User: How does the starting design sit on its target, a SpoIIAA-like protein from Flavobacteriaceae?

Target: MCVINKWESEGFIYEASGIVTTDEIIEATEAFYNVPEGFVPRYQIVNALKVEDIYYNPVELVNIAADDLAFSRKYPEMKIALIAKEGPVMDNMMKYLKISWAINNAWEFRVFSSLDAARDWLGLIPA

Starting binder: SQEEEDERYADEILALIIKIVINLLELREAKAEGDKKGARKAIRILKILLKKAKETYAAIGNKEDEMAKDLKLIIADKEQESKALQ

Predicted complex (target, then binder):
Amino acid sequence: MCVINKWESEGFIYEASGIVTTDEIIEATEAFYNVPEGFVPRYQIVNALKVEDIYYNPVELVNIAADDLAFSRKYPEMKIALIAKEGPVMDNMMKYLKISWAINNAWEFRVFSSLDAARDWLGLIPA
Amino acid sequence: SQEEEDERYADEILALIIKIVINLLELREAKAEGDKKGARKAIRILKILLKKAKETYAAIGNKEDEMAKDLKLIIADKEQESKALQ
């Protein structure tokens, strides 16, 4: 159970594995909100391909979507790529995405089954 | 059918939750900026939205459905957040 995040030149990547709790998701999200000086993030990648299960808290999923909405007023041009296997993890991501798509007209949110597909959508993979 | 009606009610509650979240953000920003008129407007809108969400939830037939239980928790949490900001 590990959530690793880091800044790339134009965005963030979160890498998660094992069993993930809502508190760990909140901590990773807070790292994303702490933008270094002079940096303008253009994307966030959440790679959950190695995640076995998520302890779901529906209130916190709504809160994360609400925090993203507030953040989008500062950084309105953002692409969010969520990567998961079909199953319970994907189902949880879709709950978050349904709320985010309804409230956040500024950001683009997409789901992928591979990191390569996500990076291609972001324009990060050479042709 | 009752399942179809419950699905419509759940969709309506979700739409109300979306508006509640937006107005909670407006309330937080108004308070941070000292905008008393904006805060009062957001508070009034939140009361209407939370009342309607609770009324729509009461109409759900199968309250043991997992979606219905989730929506109940979200409504309660957002009502508490609204009261805390007032």
């Amino acid at each position: 159970m590990c959530v690793i995040n880091k800044w790339e030149s134009e965005g963030f990547i979160y890498e998660a594995s094992g069993i993930v709790t809502t508190d760990e998701i909140i901590e990773a999200t807070e790292a994303f909100y702490n933008v270094p000086e002079g940096f303008v993030p253009r994307y966030q990648i959440v790679n959950a391909l190695k995640v076995e299960d998520i302890y779901y808290n529906p209130v916190e999923l709504v809160n994360i979507a609400a925090d993203d909405l507030a953040f989008s007023r500062k950084y309105p041009e953002m692409k969010i790529a969520l990567i998961a296997k079909e199953g319970p993890v994907m189902d949880n991501m879709m709950k978050y995405l349904k709320i985010s798509w309804a409230i956040n007209n500024a950001w683009e949110f997409r789901v992928f089954s591979s990191l390569d597909a996500a990076r291609d959508w972001l324009g990060l993979i050479p042709a | 059918s009752q399942e179809e009606e419950d699905e419509r009610y759940a969709d309506e509650i979700l739409a109300l939750i979306i508006k509640i979240v937006i107005n909670l953000l407006e309330l937080r920003e108004a308070k941070a900026e000292g905008d008393k008129k904006g805060a009062r407007k957001a508070i009034r809108i939140l009361k209407i939205l939370l009342k309607k969400a609770k009324e729509t939830y009461a109409a759900i037939g199968n309250k043991e459905d997992e979606m219905a239980k989730d929506l109940k928790l979200i409504i309660a949490d957002k009502e508490q957040e609204s009261k805390a900001l007032q």

Expert: This 86-residue minibinder uses its first and third helices. On helix 1, I18 rests against the target's A102 and I103, V21 against A66, and L25 against L69, A70 and R73, while E26 and E29 form salt bridges to R73. On helix 3, D70 hydrogen-bonds to the target's Y56 and touches P58, I74 covers P58, V59 and V62, D77 meets V59, and K78 hydrogen-bonds to N63. Nothing here is measured in a lab: structures and effects alike come from computer prediction.

User: What does L25M+D70I do to the binder?

Expert: Predicted affinity falls sharply. The variant has no reliable placement, so its contacts are unknown. Isoleucine cannot make D70's hydrogen bond to Y56, and flexible methionine may fit less well over L69, A70 and R73; either could be responsible.

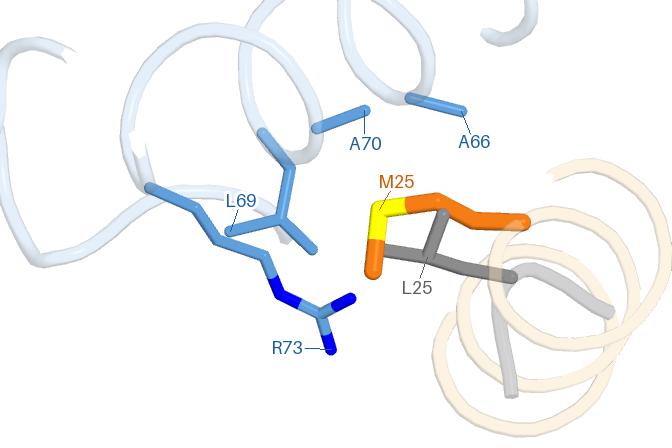
L25M beside the target's A66, L69, A70 and R73, with the old side chain gray, the new one orange and target residues blue. In every panel, a dashed line is a polar contact in that particular model; only those that persist from model to model count as bonds in the text.

User: And D11E+I45E?

Expert: Predicted binding is improved. Neither position, on helices 1 and 2 respectively, holds a steady contact with the target before or after, so contacts don't explain the gain. Both mutations are kept in the best design so far.

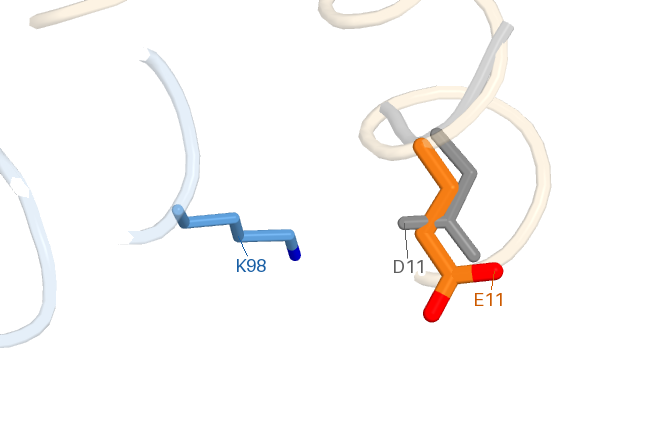
D11E with the target's K98.

User: What about E11Q+L73T on top of that?

Expert: Predicted binding is greatly reduced, and no dependable pose emerges. The binder's E11 has no lasting contact and its L73 only grazes the target's V59. Threonine suits helices less than leucine does and might unsettle helix 3, but that is a guess.

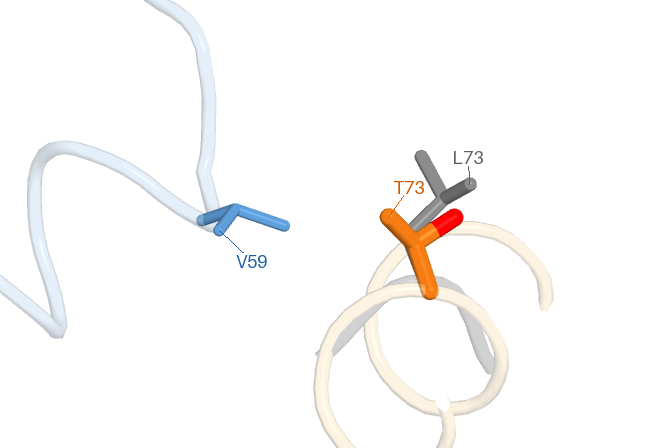
L73T near the target's V59, with the variant laid onto the earlier pose.

User: How does I17G+I22W fare?

Expert: There is a large fall in predicted affinity. Binder residue 17 brushes V62 either way. Where I22 only skims L69, tryptophan lies across L69, A70 and R73. The binder shifts: L25 loses L69 and A70, and I18 trades A102 for V62, A65 and A66. The ring may displace its neighbors, and glycine may loosen the helix.

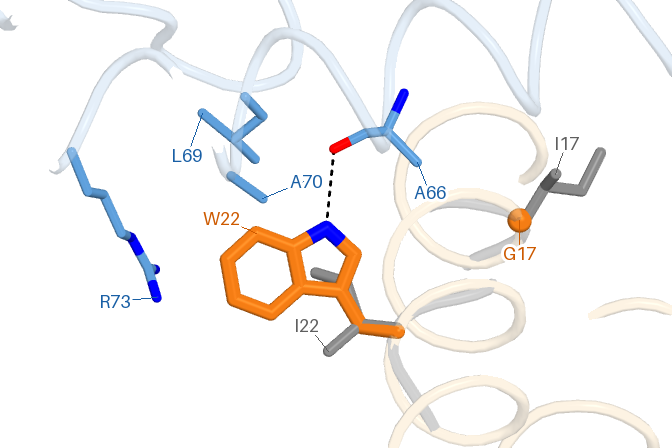
I22W and I17G with the target's A66, L69, A70 and R73, the old binder laid onto the new pose.

User: E26D+K78R keeps both charges. What happens?

Expert: Predicted affinity drops steeply, leaving no trustworthy pose. E26 pairs with R73 and K78 with N63, so shorter aspartate or bulkier arginine may miss the geometry those contacts need.

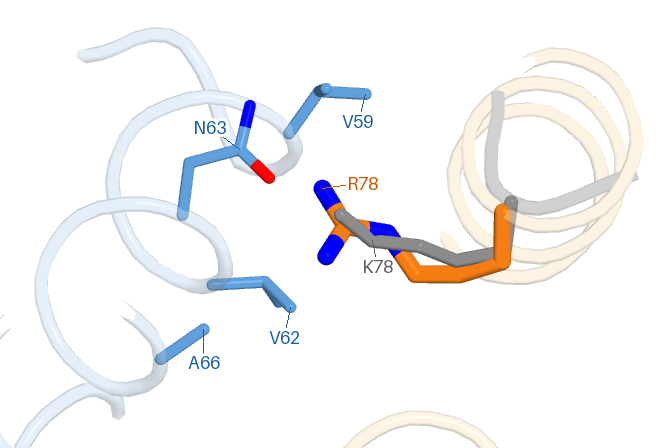
K78R with the target's V59, V62, N63 and A66, the variant laid onto the earlier pose.

User: And L14A+L73I?

Expert: Predicted binding is much reduced. The binder's I73 sits more fully against V59 than leucine does, while A14 gives up a faint touch on I99. Such small contact changes don't account for so large a loss.

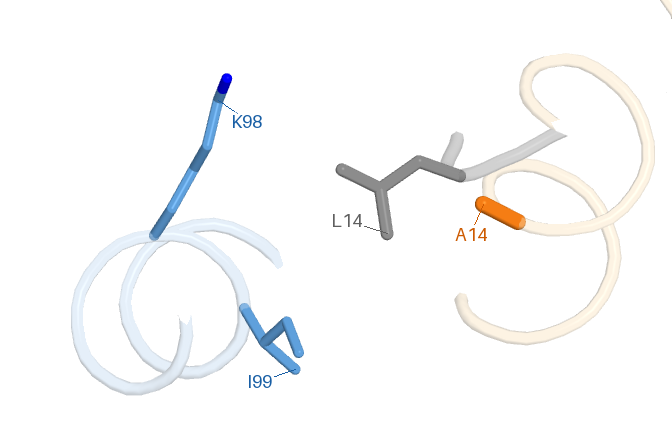
L14A with the target's K98 and I99.

User: What comes of I17V+I18R?

Expert: Predicted affinity rises greatly. Like the isoleucine, R18 leans on I103, but it leaves A102 and adds hydrogen bonds to the I103 backbone and to N105 in a target loop. Arginine plausibly suits this spot because its stem is nonpolar and its tip donates hydrogen bonds. Residue 17 goes from brushing V62 to resting on I103.

Elsewhere, L14 gains A102, I22 settles on L69 and D70 forms a salt bridge with K95, while the L25–L69, E26–R73 and I74–V59 contacts disappear. The two mutations share the credit, and this becomes the best design so far.

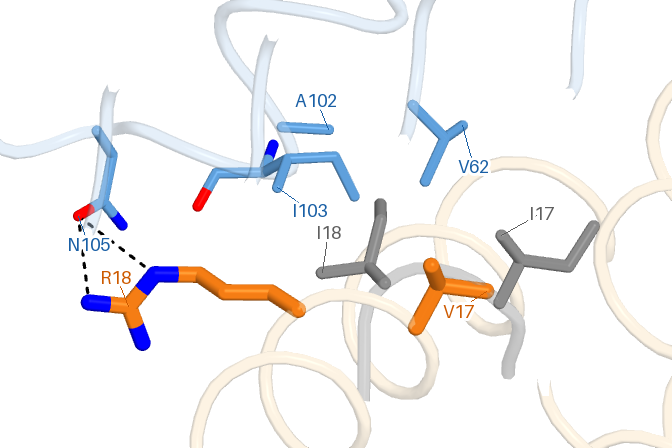
I18R and I17V with the target's V62, A102, I103 and N105.

User: What about A10E+E33N?

Expert: Predicted binding is essentially unchanged. Both helix 1 positions stay clear of the target, and a new contact between the binder's M67 and the target's I99 brings no evident benefit. Neither mutation is kept.

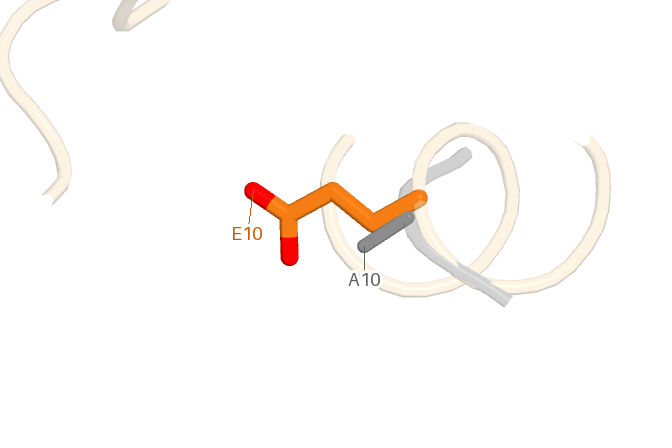
A10E, with no target residue close enough to draw.

User: And E29A+D70N?

Expert: Predicted affinity falls a long way. A29 loses the salt bridge to R73, and N70 loses both P58 and the salt bridge to K95. The pose moves and I22 leaves L69. Removing both acids may release anchors on two helices at once.

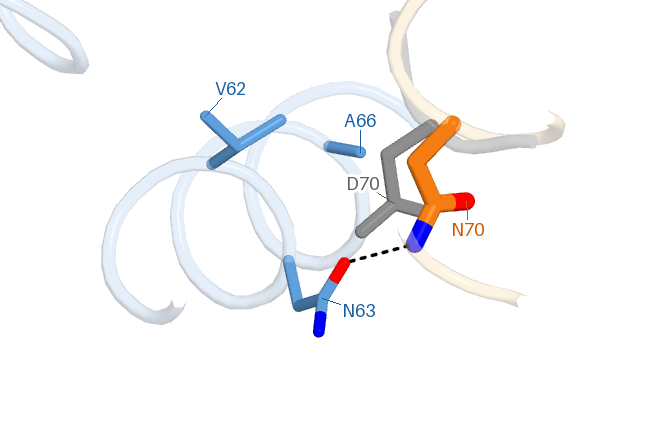
D70N with the target's V62, N63 and A66, the old binder laid onto the new pose.

User: What if E29A comes with L25Q?

Expert: Predicted affinity holds about level, so the best design so far stands. The E29 salt bridge is gone again, and Q25 exchanges leucine's packing on A70 and R73 for hydrogen bonds to R73 and the A66 backbone. Either E29 is dispensable, which would point to D70N in the previous variant, or glutamine compensates for it.

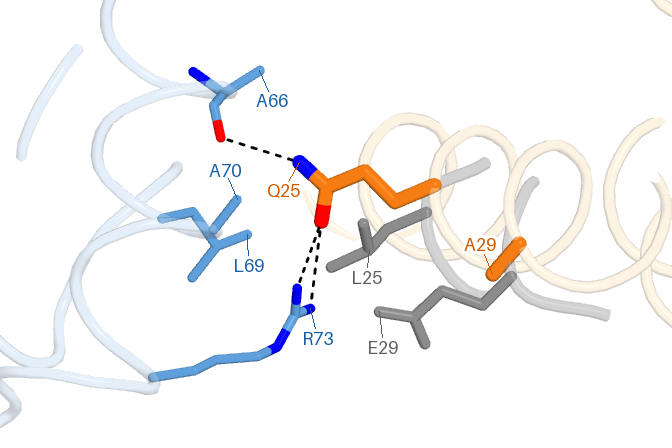
L25Q and E29A with the target's A66, L69, A70 and R73.

User: How about E11D+R18L?

Expert: Predicted binding is reduced. L18 keeps the contact with I103 but cannot hydrogen-bond to its backbone or to N105, and I22 loses L69. D11 gains a salt bridge to K98, which apparently cannot offset those losses.

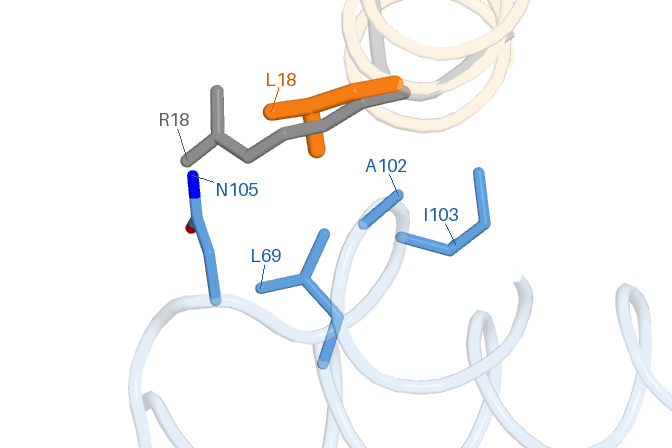
R18L with the target's L69, A102, I103 and N105.

User: And R18F+E66M?

Expert: Predicted affinity is far lower. F18 touches L69 and I103 but lacks arginine's hydrogen bonds, while binder residue 66 has no stable contact in either form. Nonpolar packing seems a poor substitute at 18, though E66M may contribute.

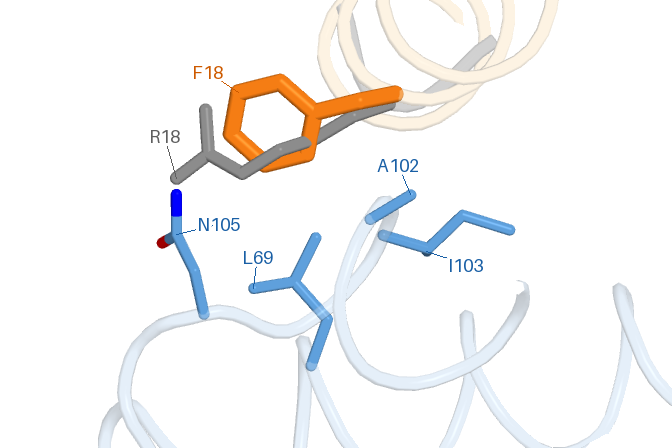
R18F with the target's L69, A102, I103 and N105.

User: What does V21M+D77Y do?

Expert: It greatly reduces predicted binding. M21 extends beyond A66 to I103, and Y77 beyond V59 to N63. L14 picks up I99, but V17 loses I103 and I22 loses L69. The larger side chains may be crowding out existing contacts.

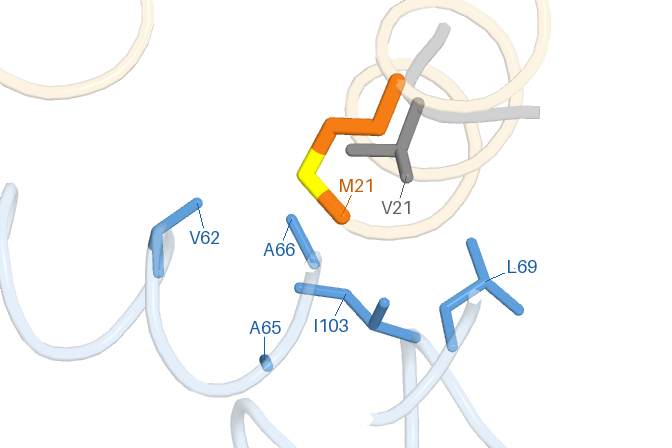
V21M with the target's V62, A65, A66, L69 and I103.

User: And R18V+D77W?

Expert: Predicted affinity falls heavily. V18 touches A102 and I103 without hydrogen bonds, and W77 adds N63 to the contact with V59. The binder repositions: L14 and V17 leave A102 and I103 for I99, V21 gains V62, and I22 loses L69. Lost hydrogen bonds and added bulk are both plausible causes.

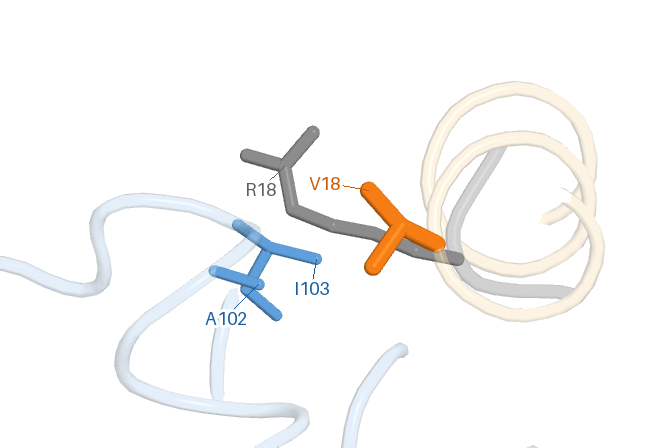
R18V with the target's A102 and I103, the old binder laid onto the new pose.

User: What about D70Y+D77W?

Expert: Predicted binding is sharply reduced. Y70 keeps P58 and reaches I99 but gives up the K95 salt bridge, while W77 spreads from V59 onto V62 and N63. L14, V21 and L25 gain contacts, yet R18 loses N105, I22 loses L69 and I74 loses P58. Two rings on helix 3 seem to disturb the fit of helix 1 as well.

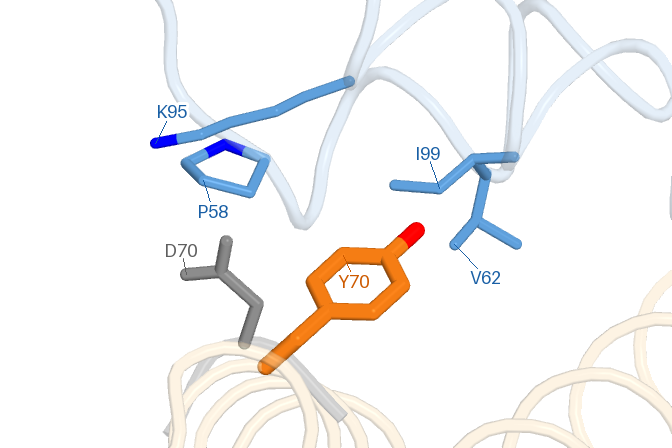
D70Y with the target's P58, V62, K95 and I99.

User: And E29L+D77Y?

Expert: Predicted affinity declines steeply. L29 only grazes R73 where glutamate forms a salt bridge, and Y77 touches V59 as aspartate does. The binder's L73 gains P58, but I22 loses L69 and L25 loses R73. Since E29A is tolerated alongside L25Q, suspicion leans toward the ring at 77, though no variant isolates it.

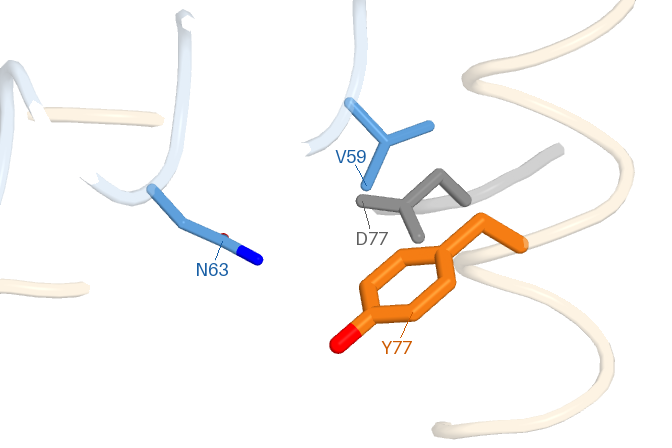
D77Y with the target's V59 and N63, the old binder laid onto the new pose.

User: How does L46A+K69R turn out?

Expert: Predicted binding stays about the same, and neither mutation is kept. These positions, on binder helices 2 and 3, make no persistent target contact before or after, which fits the lack of effect.

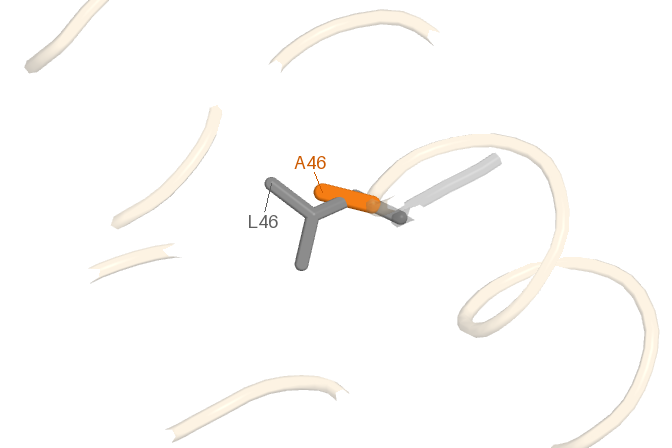
L46A, with no target residue near enough to draw.

User: And L14F+E66V?

Expert: Predicted affinity hardly moves. F14 retains A102 and adds I99, while V66 just brushes K95, where glutamate has no steady contact. There appears to be room for a ring at 14, but the variant offers no clear gain and is not carried forward.

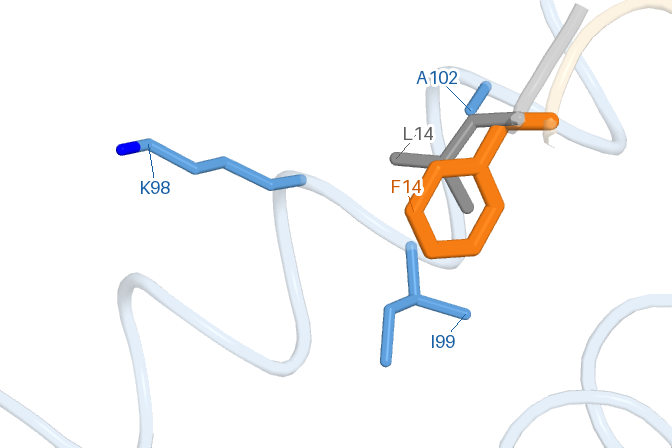
L14F with the target's K98, I99 and A102.

User: What happens with L14R+R18E?

Expert: Predicted affinity falls. R14 keeps A102 and adds K98. E18 touches A102 and I103 and still hydrogen-bonds to N105, but loses the bond to the I103 backbone, perhaps because glutamate cannot donate one to a carbonyl. D70's salt bridge to K95 also goes, so the cause is uncertain.

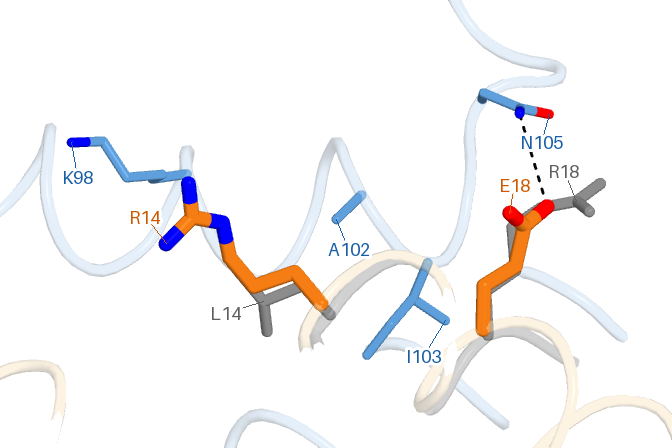
R18E and L14R with the target's K98, A102, I103 and N105.

User: Which design is best overall?

Expert: The one carrying D11E+I17V+I18R+I45E. Its predicted binding is greatly improved over the start, and its interface is modelled with confidence.

Final binder: SQEEEDERYAEEILALVRKIVINLLELREAKAEGDKKGARKAIRELKILLKKAKETYAAIGNKEDEMAKDLKLIIADKEQESKALQ

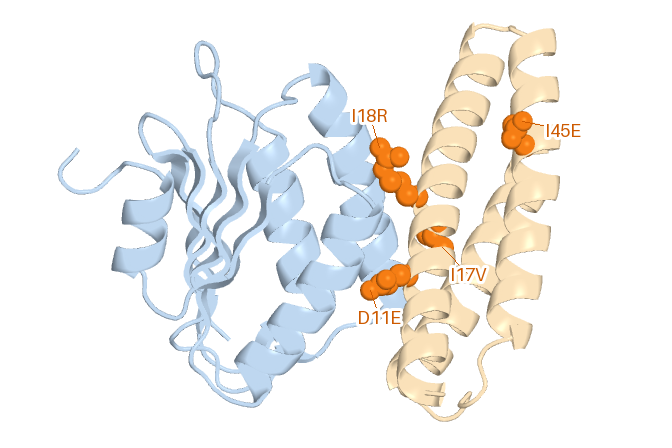
The final complex, with the target pale blue, the binder pale orange and side chains that differ from the start as orange spheres.

User: What does this target want from a binder?

Expert: The predictions favor modest nonpolar side chains along the target's helices, secured by polar contacts. On binder helix 1, that means L14 on A102, V17 on I103, V21 on A66, I22 on L69 and L25 on A70 and R73. Arginine is preferred at 18, where it hydrogen-bonds to both N105 and the I103 backbone; every variant replacing it has lower predicted affinity. Phenylalanine at 14 appears tolerated, as does glutamine at 25 when E29's salt bridge to R73 is removed.

On helix 3, the predictions favor aspartate at 70 facing K95, I74 over P58 and V62, a small residue such as D77 beside V59, and K78 reaching N63. They disfavor purely nonpolar residues at 18, loss of the acid at 70, and large rings at 22 or 77, which add or keep contacts locally while others are lost. Because the mutations all come in pairs, each preference for a single position remains an inference.